A surface crowded with lysine, arginine and aspartate is comfortable in water, so a binder must replace the polar contacts it displaces while finding what nonpolar surface it can. That is the problem at this site on prohead protease from Clostridiaceae, formed mostly by helices and loops.

Target sequence: MIMREKLKKDLFDKRITDIVANRIYLIHVPEGEECGDIYIEYMFYNKSKTDYSSNRALYRKHYIQIDIFSIGDFTDLENALEEVLQEKGYCDIESVDGFEEKTKLYTLKYRCTYKERLNA

Starting antibody Fv: VH: QVQLKQSGPGLVQPSQSLSITCTVSGFSLTKYAVHWVRQSPGKGLEWLGVIVIMNDTSYNTPFTSRLSINKDNSKSQVFFKMNSLQSNDTAIYYCARGSGYGESGLGYWGQGTLVTVSA VL: DILLTQSPVILSVSPGERVSFSCRASQSVFDFLHWYQQRTNGSPRLLIKYASQLVDGIPSRFSGSGSGTDFTLSINSVESEDIADYYCQQDFSSVWTFGAGTKLELK

Predicted starting complex, target first:
């Protein structure tokens, strides 16, 4: 799957990894792993075909969630993630702050989209 | 200009601890991670770990139980400590930084610290 | 861990010849592959970042190519100052790894 590989590659940008020590996980942190003070989880929650011409979809739109978890301040990571997502062509970038009572972690949950050209 | 200067060479007795200080200039430890790499005849270049901007660390698996990296941002110093040294820990130890903001590749290296673990 | 296999172990060439160094990864590292030169008694020197990007101050005779698992460092016309060990390194995974190196010698 090219899109999951692209997203992983884009998230491994040094602007991000200099903050999270490569703690970037698909869906969830593996059991037994130490998460550190700040880390990222990412997932795809939908995809659809769009922008039709002659009854043929020109694009596949991927729906992506990227979650920041932190013991406190995530401002530097927030800025780095938004910069990377915009530069790499992700669209519809939205976020919601939160707090996870069970783990006592602050959360910043991003949703964004990416249009993959099907005829390329 | 970016520089990383390491404390000098060391002789270490078996089972003792190694401590190296990497003093940086030309950049802030609040903006760049610092990596540690060693070079030995037996294993060549071996990445040991990193301390990131937020003080989290990540260590190469064989070293997780005996390696500790800390820093003092205000003094521009990174502290490398490794316990329980054995003869196969004889190596040149380096601190290093990435090539630039948002860029990979270790572009700046300390001069290296030769550590010899006597028999 | 991602294993980087460098070949050959030793390259012996005459000045002015073109030389190529191979690095193969046990799994894809995309373009997160960097090349270093190390002269006797020196620290490693970054030559190529992101598989193909020449670092500022490195002579243009050096070039890199490849992506995924197969990578090549090339010197278009070898000079005596290029006598050194050459290493590839990946930083895509949480544990960074280096190849074992290729030694460049002059005949």
């Amino acid at each position: 799957m090219i899109m999951r590989e692209k997203l992983k590659k884009d998230l491994f940008d040094k602007r991000i990894t200099d903050i999270v020590a490569n703690r970037i996980y698909l869906i969830h942190v593996p059991e037994g792993e130490e998460c550190g003070d700040i880390y990222i989880e990412y997932m795809f929650y939908n995809k659809s075909k769009t922008d039709y011409s002659s009854n043929r979809a020109l694009y596949r739109k991927h729906y992506i969630q990227i979650d920041i978890f932190s013991i406190g301040d995530f401002t530097d990571l927030e800025n780095a993630l938004e910069e990377v997502l915009q530069e790499k062509g992700y669209c519809d970038i939205e976020s919601v702050d939160g707090f996870e009572e069970k783990t006592k972690l602050y959360t910043l949950k991003y949703r964004c989209t990416y249009k993959e050209r099907l005829n390329a | 200009q970016v520089q990383l200067k390491q404390s000098g060479p060391g002789l270490v007795q078996p089972s003792q601890s190694l401590s190296i200080t990497c003093t940086v200039s030309g950049f802030s430890l609040t903006k760049y991670a610092v990596h540690w790499v060693r070079q030995s005849p037996g294993k060549g270049l071996e990445w040991l770990g990193v301390i990131v901007i937020m003080n989290d660390t990540s260590y190469n698996t064989p070293f997780t139980s005996r390696l500790s990296i800390n820093k003092d941002n205000s003094k521009s110093q990174v502290f490398f400590k490794m316990n329980s040294l054995q003869s196969n820990d004889t190596a040149i130890y380096y601190c290093a930084r990435g090539s630039g903001y948002g860029e990979s590749g270790l572009g700046y290296w300390g001069q290296g610290t030769l550590v010899t673990v006597s028999a | 861990d991602i294993l980087l296999t460098q070949s050959p172990v030793i390259l012996s060439v005459s000045p002015g010849e073109r030389v190529s160094f191979s690095c193969r990864a046990s799994q894809s590292v995309f373009d997160f592959l960097h090349w270093y030169q190390q002269r006797t008694n020196g620290s490693p020197r970054l030559l190529i970042k992101y598989a193909s990007q020449l670092v500022d101050g490195i002579p243009s005779r050096f070039s890199g190519s490849g992506s995924g698992t197969d990578f090549t460092l090339s010197i278009n016309s070898v000079e005596s100052e290029d006598i050194a060990d050459y290493y590839c390194q990946q930083d895509f995974s949480s544990v960074w790894t280096f190849g074992a190196g290729t030694k460049l010698e002059l005949k």

Numbering is sequential along each chain, and binder residues are marked heavy or light. All structures and outcomes are computed, not measured. Each mutant is compared with the parent sequence, the best design so far.

## Light D31N

How does light D31N change binding? It is predicted to erode it. Light D31, in CDR-L1, only grazes target K9, and the mutant has no reliable pose. Asparagine keeps the shape but drops the charge, so attraction to the lysine may matter.

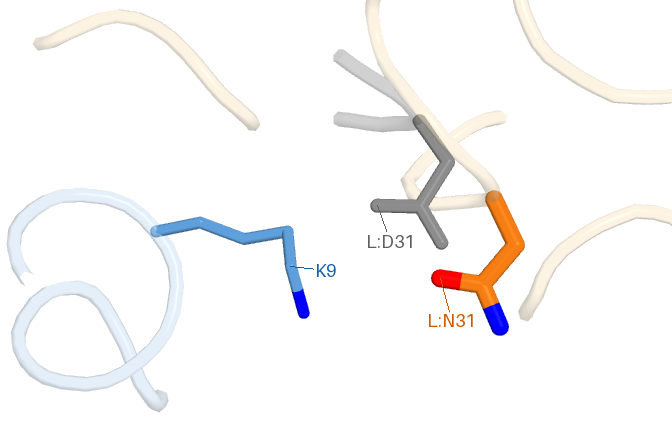
Light D31N beside target K9, with the old side chain gray, the new one orange and the target blue. Only one of the repeated predictions is pictured each time, with dashes for its possible hydrogen bonds; a bond that most other predictions lack is treated as absent in the text.

## Heavy S104Q

Is heavy S104Q at least as good as the parent sequence? No, its predicted binding falls far short. The CDR-H3 serine sits at the edge of target K14. Glutamine may be too long for that space, though no dependable pose shows this.

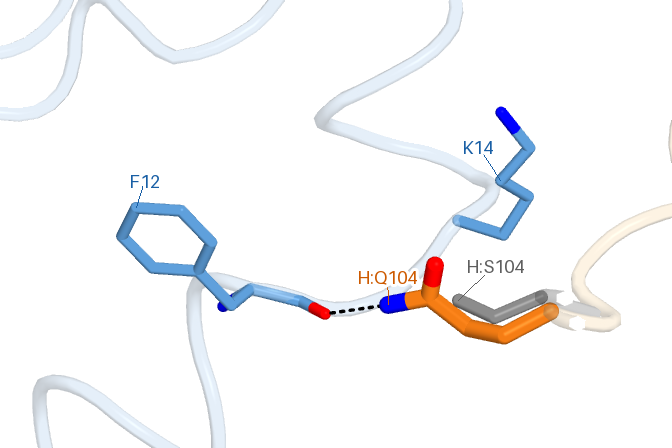
Heavy S104Q with target F12 and K14.

## Heavy G102I

Is heavy G102I a downgrade? Yes, a large one in the prediction. This CDR-H3 glycine skims target D13, K14 and R15, and the mutant cannot be placed with confidence. Isoleucine adds bulk and restricts the backbone; either could disturb the loop.

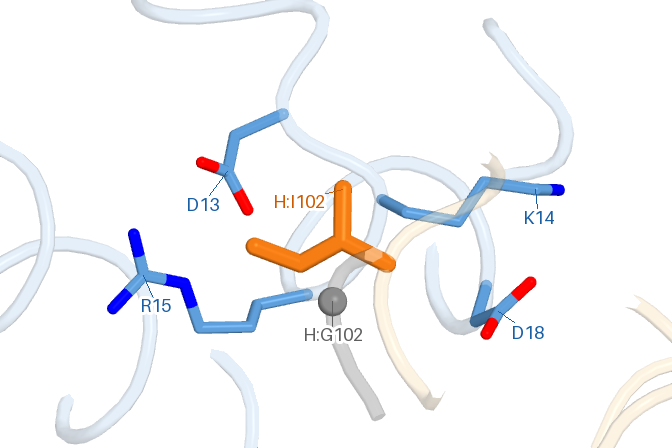
Heavy G102I laid onto the parent pose, with target D13, K14, R15 and D18.

## Light D31S

Is light D31S a stronger or weaker candidate? Much weaker, by prediction. The faint contact with target K9 gives way to an uncertain pose. Serine, like asparagine, removes the negative charge, which supports an electrostatic role for the aspartate.

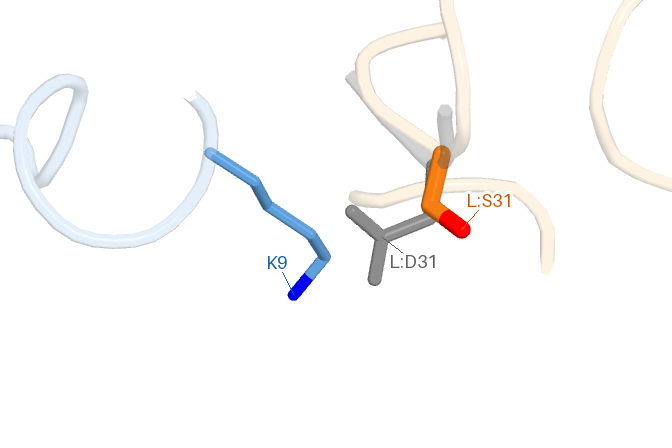
Light D31S laid onto the parent pose, near target K9.

## Light F32W

Does light F32W weaken or strengthen the association? It greatly weakens the modelled association. The CDR-L1 phenylalanine rests against target K9 and F12, while tryptophan yields no trustworthy pose. The larger ring system probably fits this patch poorly.

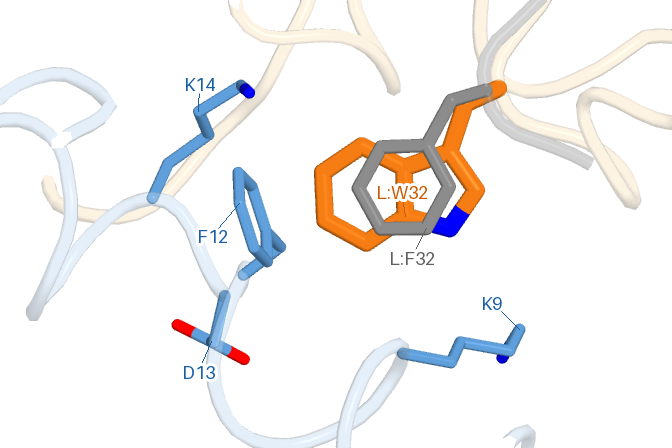
Light F32W with target K9, F12, D13 and K14.

## Heavy E103N

Does heavy E103N make the binder less sticky? Yes, it is predicted to be far less sticky. The CDR-H3 glutamate only brushes target K14, and the mutant's placement is unresolved. Shorter, neutral asparagine may forfeit an attraction to that lysine.

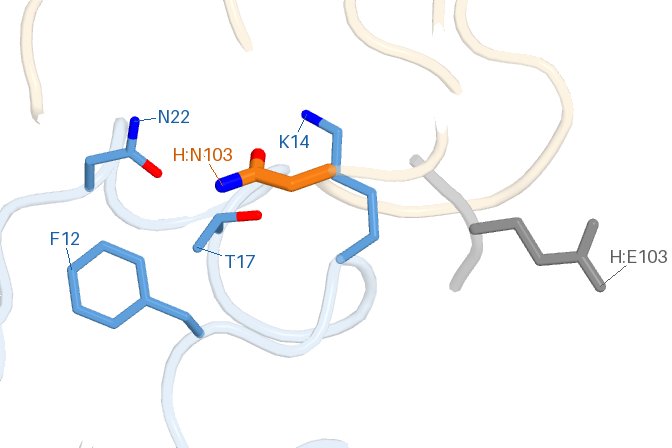
Heavy E103N laid onto the parent pose, with target F12, K14, T17 and N22.

## Heavy S104A

What does heavy S104A do to binding? Predicted binding stays about the same, and the parent sequence is kept. Alanine packs against target K14, which serine only grazed, but light F92 loses its contacts with target K8 and F12. Alongside the glutamine result, this suggests small size matters more than the hydroxyl.

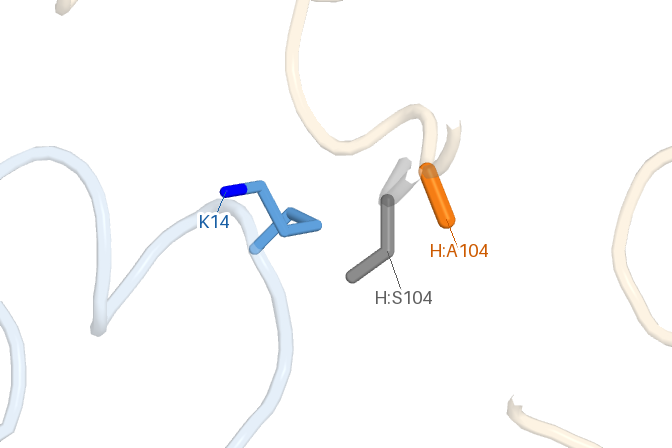
Heavy S104A beside target K14.

## Heavy V52I

Does heavy V52I meet the standard of the parent sequence? No, computed binding falls well below it. The CDR-H2 valine nestles against target D18, I19 and A21; with isoleucine, no convincing pose emerges. The fit may be too snug for one more carbon.

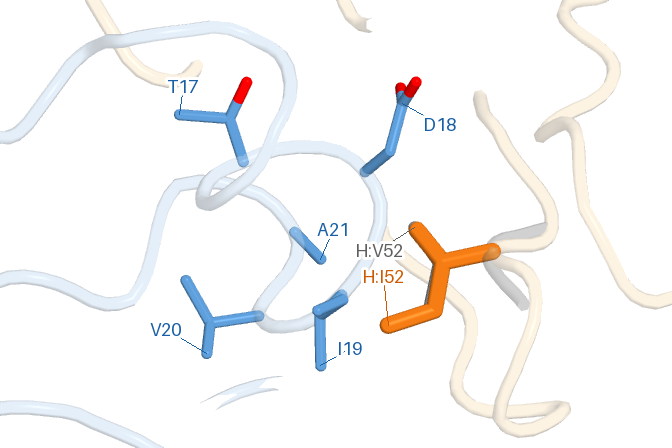
Heavy V52I laid onto the parent pose, with target D18, I19 and A21.

## Heavy T57S

Is heavy T57S a step down? Yes, a steep one in predicted binding. This CDR-H2 threonine hydrogen-bonds to target R23 through its backbone. Serine could do likewise, yet gives no reliable pose. The branched side chain may help hold that backbone in place.

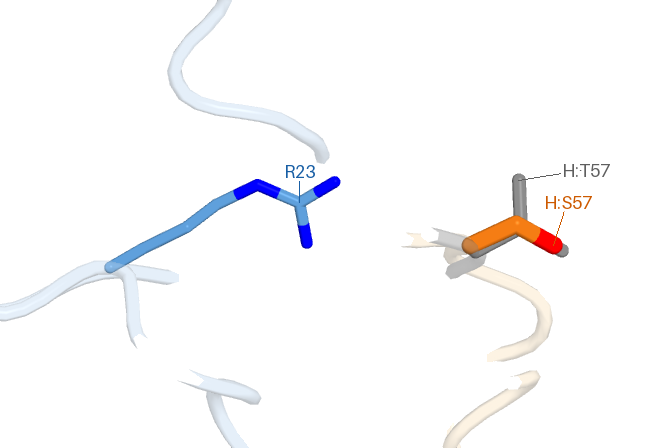
Heavy T57S with target R23.

## Heavy E103W

Would heavy E103W bind more strongly or more weakly? Far more weakly, the model suggests. Tryptophan replaces the glutamate bordering target K14 and leaves the pose uncertain. It adds bulk, but shares with asparagine the loss of charge, a plausible common cause.

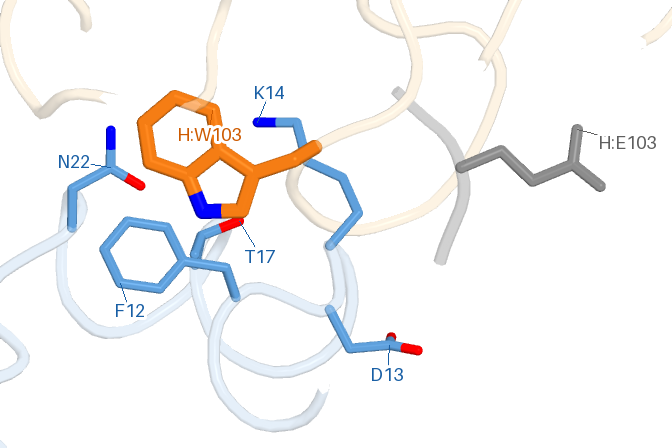
Heavy E103W laid onto the parent pose, with target F12, D13 and K14.

## Heavy D56Y

Does heavy D56Y loosen or tighten the association? It is predicted to loosen it sharply. The CDR-H2 aspartate packs against target G36 and D37 and hydrogen-bonds to the D37 backbone, despite their like charges. Tyrosine removes that repulsion but has no dependable pose; the compact, hydrogen-bonded fit may count for more.

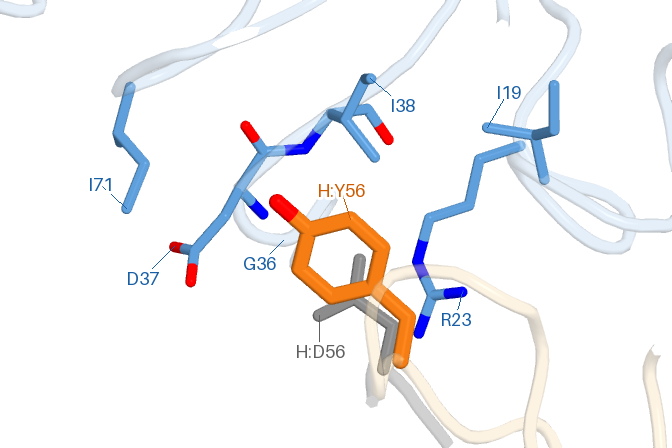
Heavy D56Y with target R23, G36, D37 and I38.

## Heavy T57D

Is the binder less sticky with heavy T57D? Yes, much less, as modelled. Without a credible pose, the fate of the backbone bond to target R23 is unknown. Aspartate, like serine, lacks threonine's beta branch, again suggesting that shape matters.

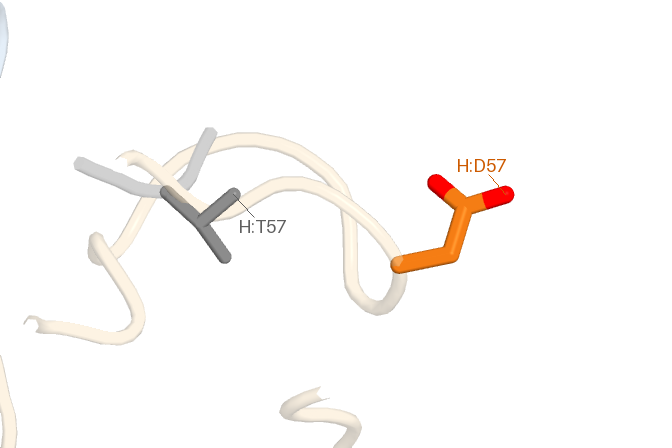
Heavy T57D laid onto the parent pose, with no target residue close enough to draw.

## Heavy I53V

How does heavy I53V affect binding? It lowers predicted binding. Valine keeps this CDR-H2 position's backbone-to-backbone hydrogen bond with target D18, but its packing shifts from D18 to I19, and light F92 loses contact with target F12. The shorter side chain may seat the binder less well.

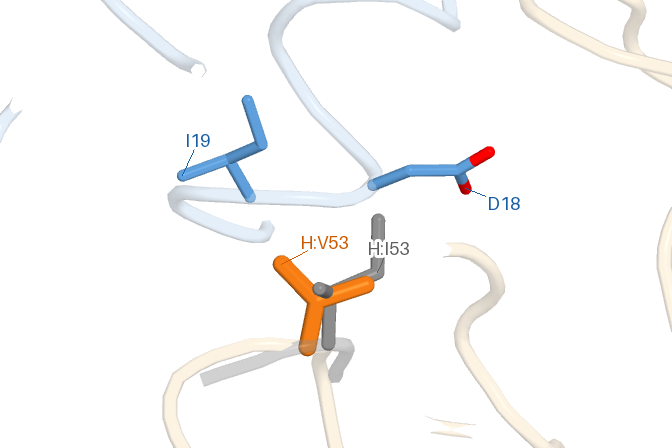
Heavy I53V with target D18 and I19.

## Light S94G

Does light S94G at least match the parent sequence? Yes, it surpasses it in predicted binding and is carried forward. Serine and glycine alike barely reach target N22, and light F92 loses its packing on target K8, so the contacts do not explain the gain. Glycine might let CDR-L3 adopt a more comfortable conformation.

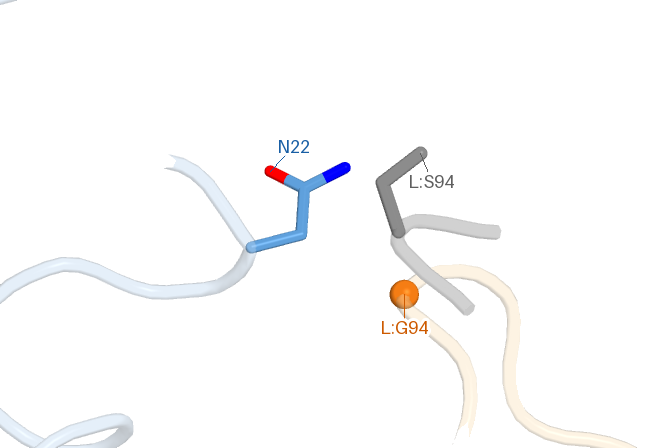
Light S94G beside target N22.

## Heavy M54R

Is heavy M54R a downgrade from the parent sequence, which now carries light S94G? No, it is a predicted upgrade, and it is kept. Arginine preserves methionine's packing on target I38 while adding a hydrogen bond to the target D73 backbone and a salt bridge with D76. Its nonpolar stem and charged tip seem to suit this acidic edge. Heavy I53 also gains contact with target I19, and light F92 regains target K8.

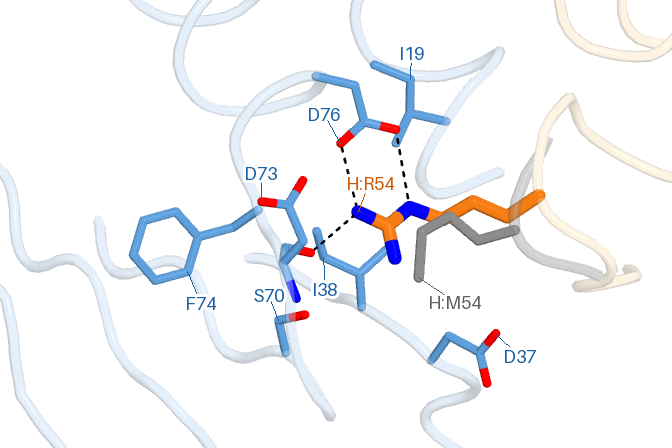
Heavy M54R with target I38, D73 and D76.

## Heavy E103P

Is heavy E103P a stronger or weaker candidate than the parent sequence with both retained mutations? It is predicted to be far weaker. The slight contact with target K14 is replaced by an unresolved pose. Proline constrains the loop, but like asparagine and tryptophan it also removes the charge, pointing again to a need for the acid.

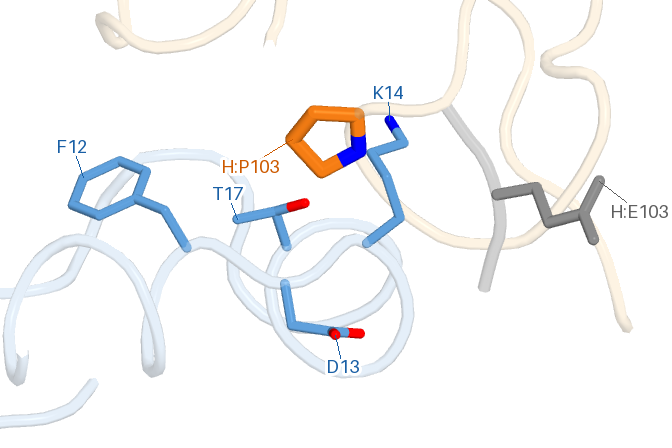
Heavy E103P laid onto the parent pose, with target F12, D13, K14 and T17.

## What this target wants

The best design is light S94G + heavy M54R, with a confidently modelled interface and predicted binding far better than at the start.

Final sequence: VH: QVQLKQSGPGLVQPSQSLSITCTVSGFSLTKYAVHWVRQSPGKGLEWLGVIVIRNDTSYNTPFTSRLSINKDNSKSQVFFKMNSLQSNDTAIYYCARGSGYGESGLGYWGQGTLVTVSA VL: DILLTQSPVILSVSPGERVSFSCRASQSVFDFLHWYQQRTNGSPRLLIKYASQLVDGIPSRFSGSGSGTDFTLSINSVESEDIADYYCQQDFSGVWTFGAGTKLELK

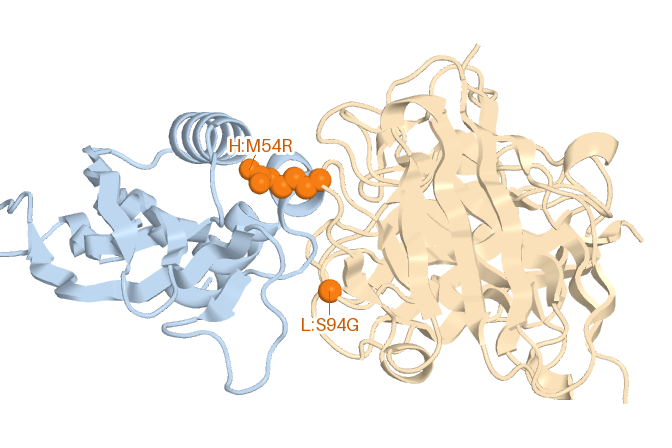
The final complex, with the target pale blue, the binder pale orange and the side chains that differ from the start as orange spheres.

The predictions favor a closely fitted CDR-H2: heavy V52 and I53 against the target helix at D18 and I19, heavy R54 spanning target I38 to D76, compact heavy D56 at target D37, and branched heavy T57 with its backbone bonded to target R23.

Aromatic residues carry much of the remaining interface, though only light F32 was varied. Light F30, F32 and F92 together cover target K8, K9 and F12, light W96 packs on target K14, and heavy Y101 lies against target R15 while hydrogen-bonding to E83.

At the margins, the predictions favor acids at light 31 and heavy 103, near target lysines, glycine at heavy 102 and light 94, and serine or alanine at heavy 104. They disfavor neutralizing those acids, trimming heavy I53 or T57, and adding bulk at light 32 or heavy 52, 56, 102 and 104, even where the original residue scarcely meets the target.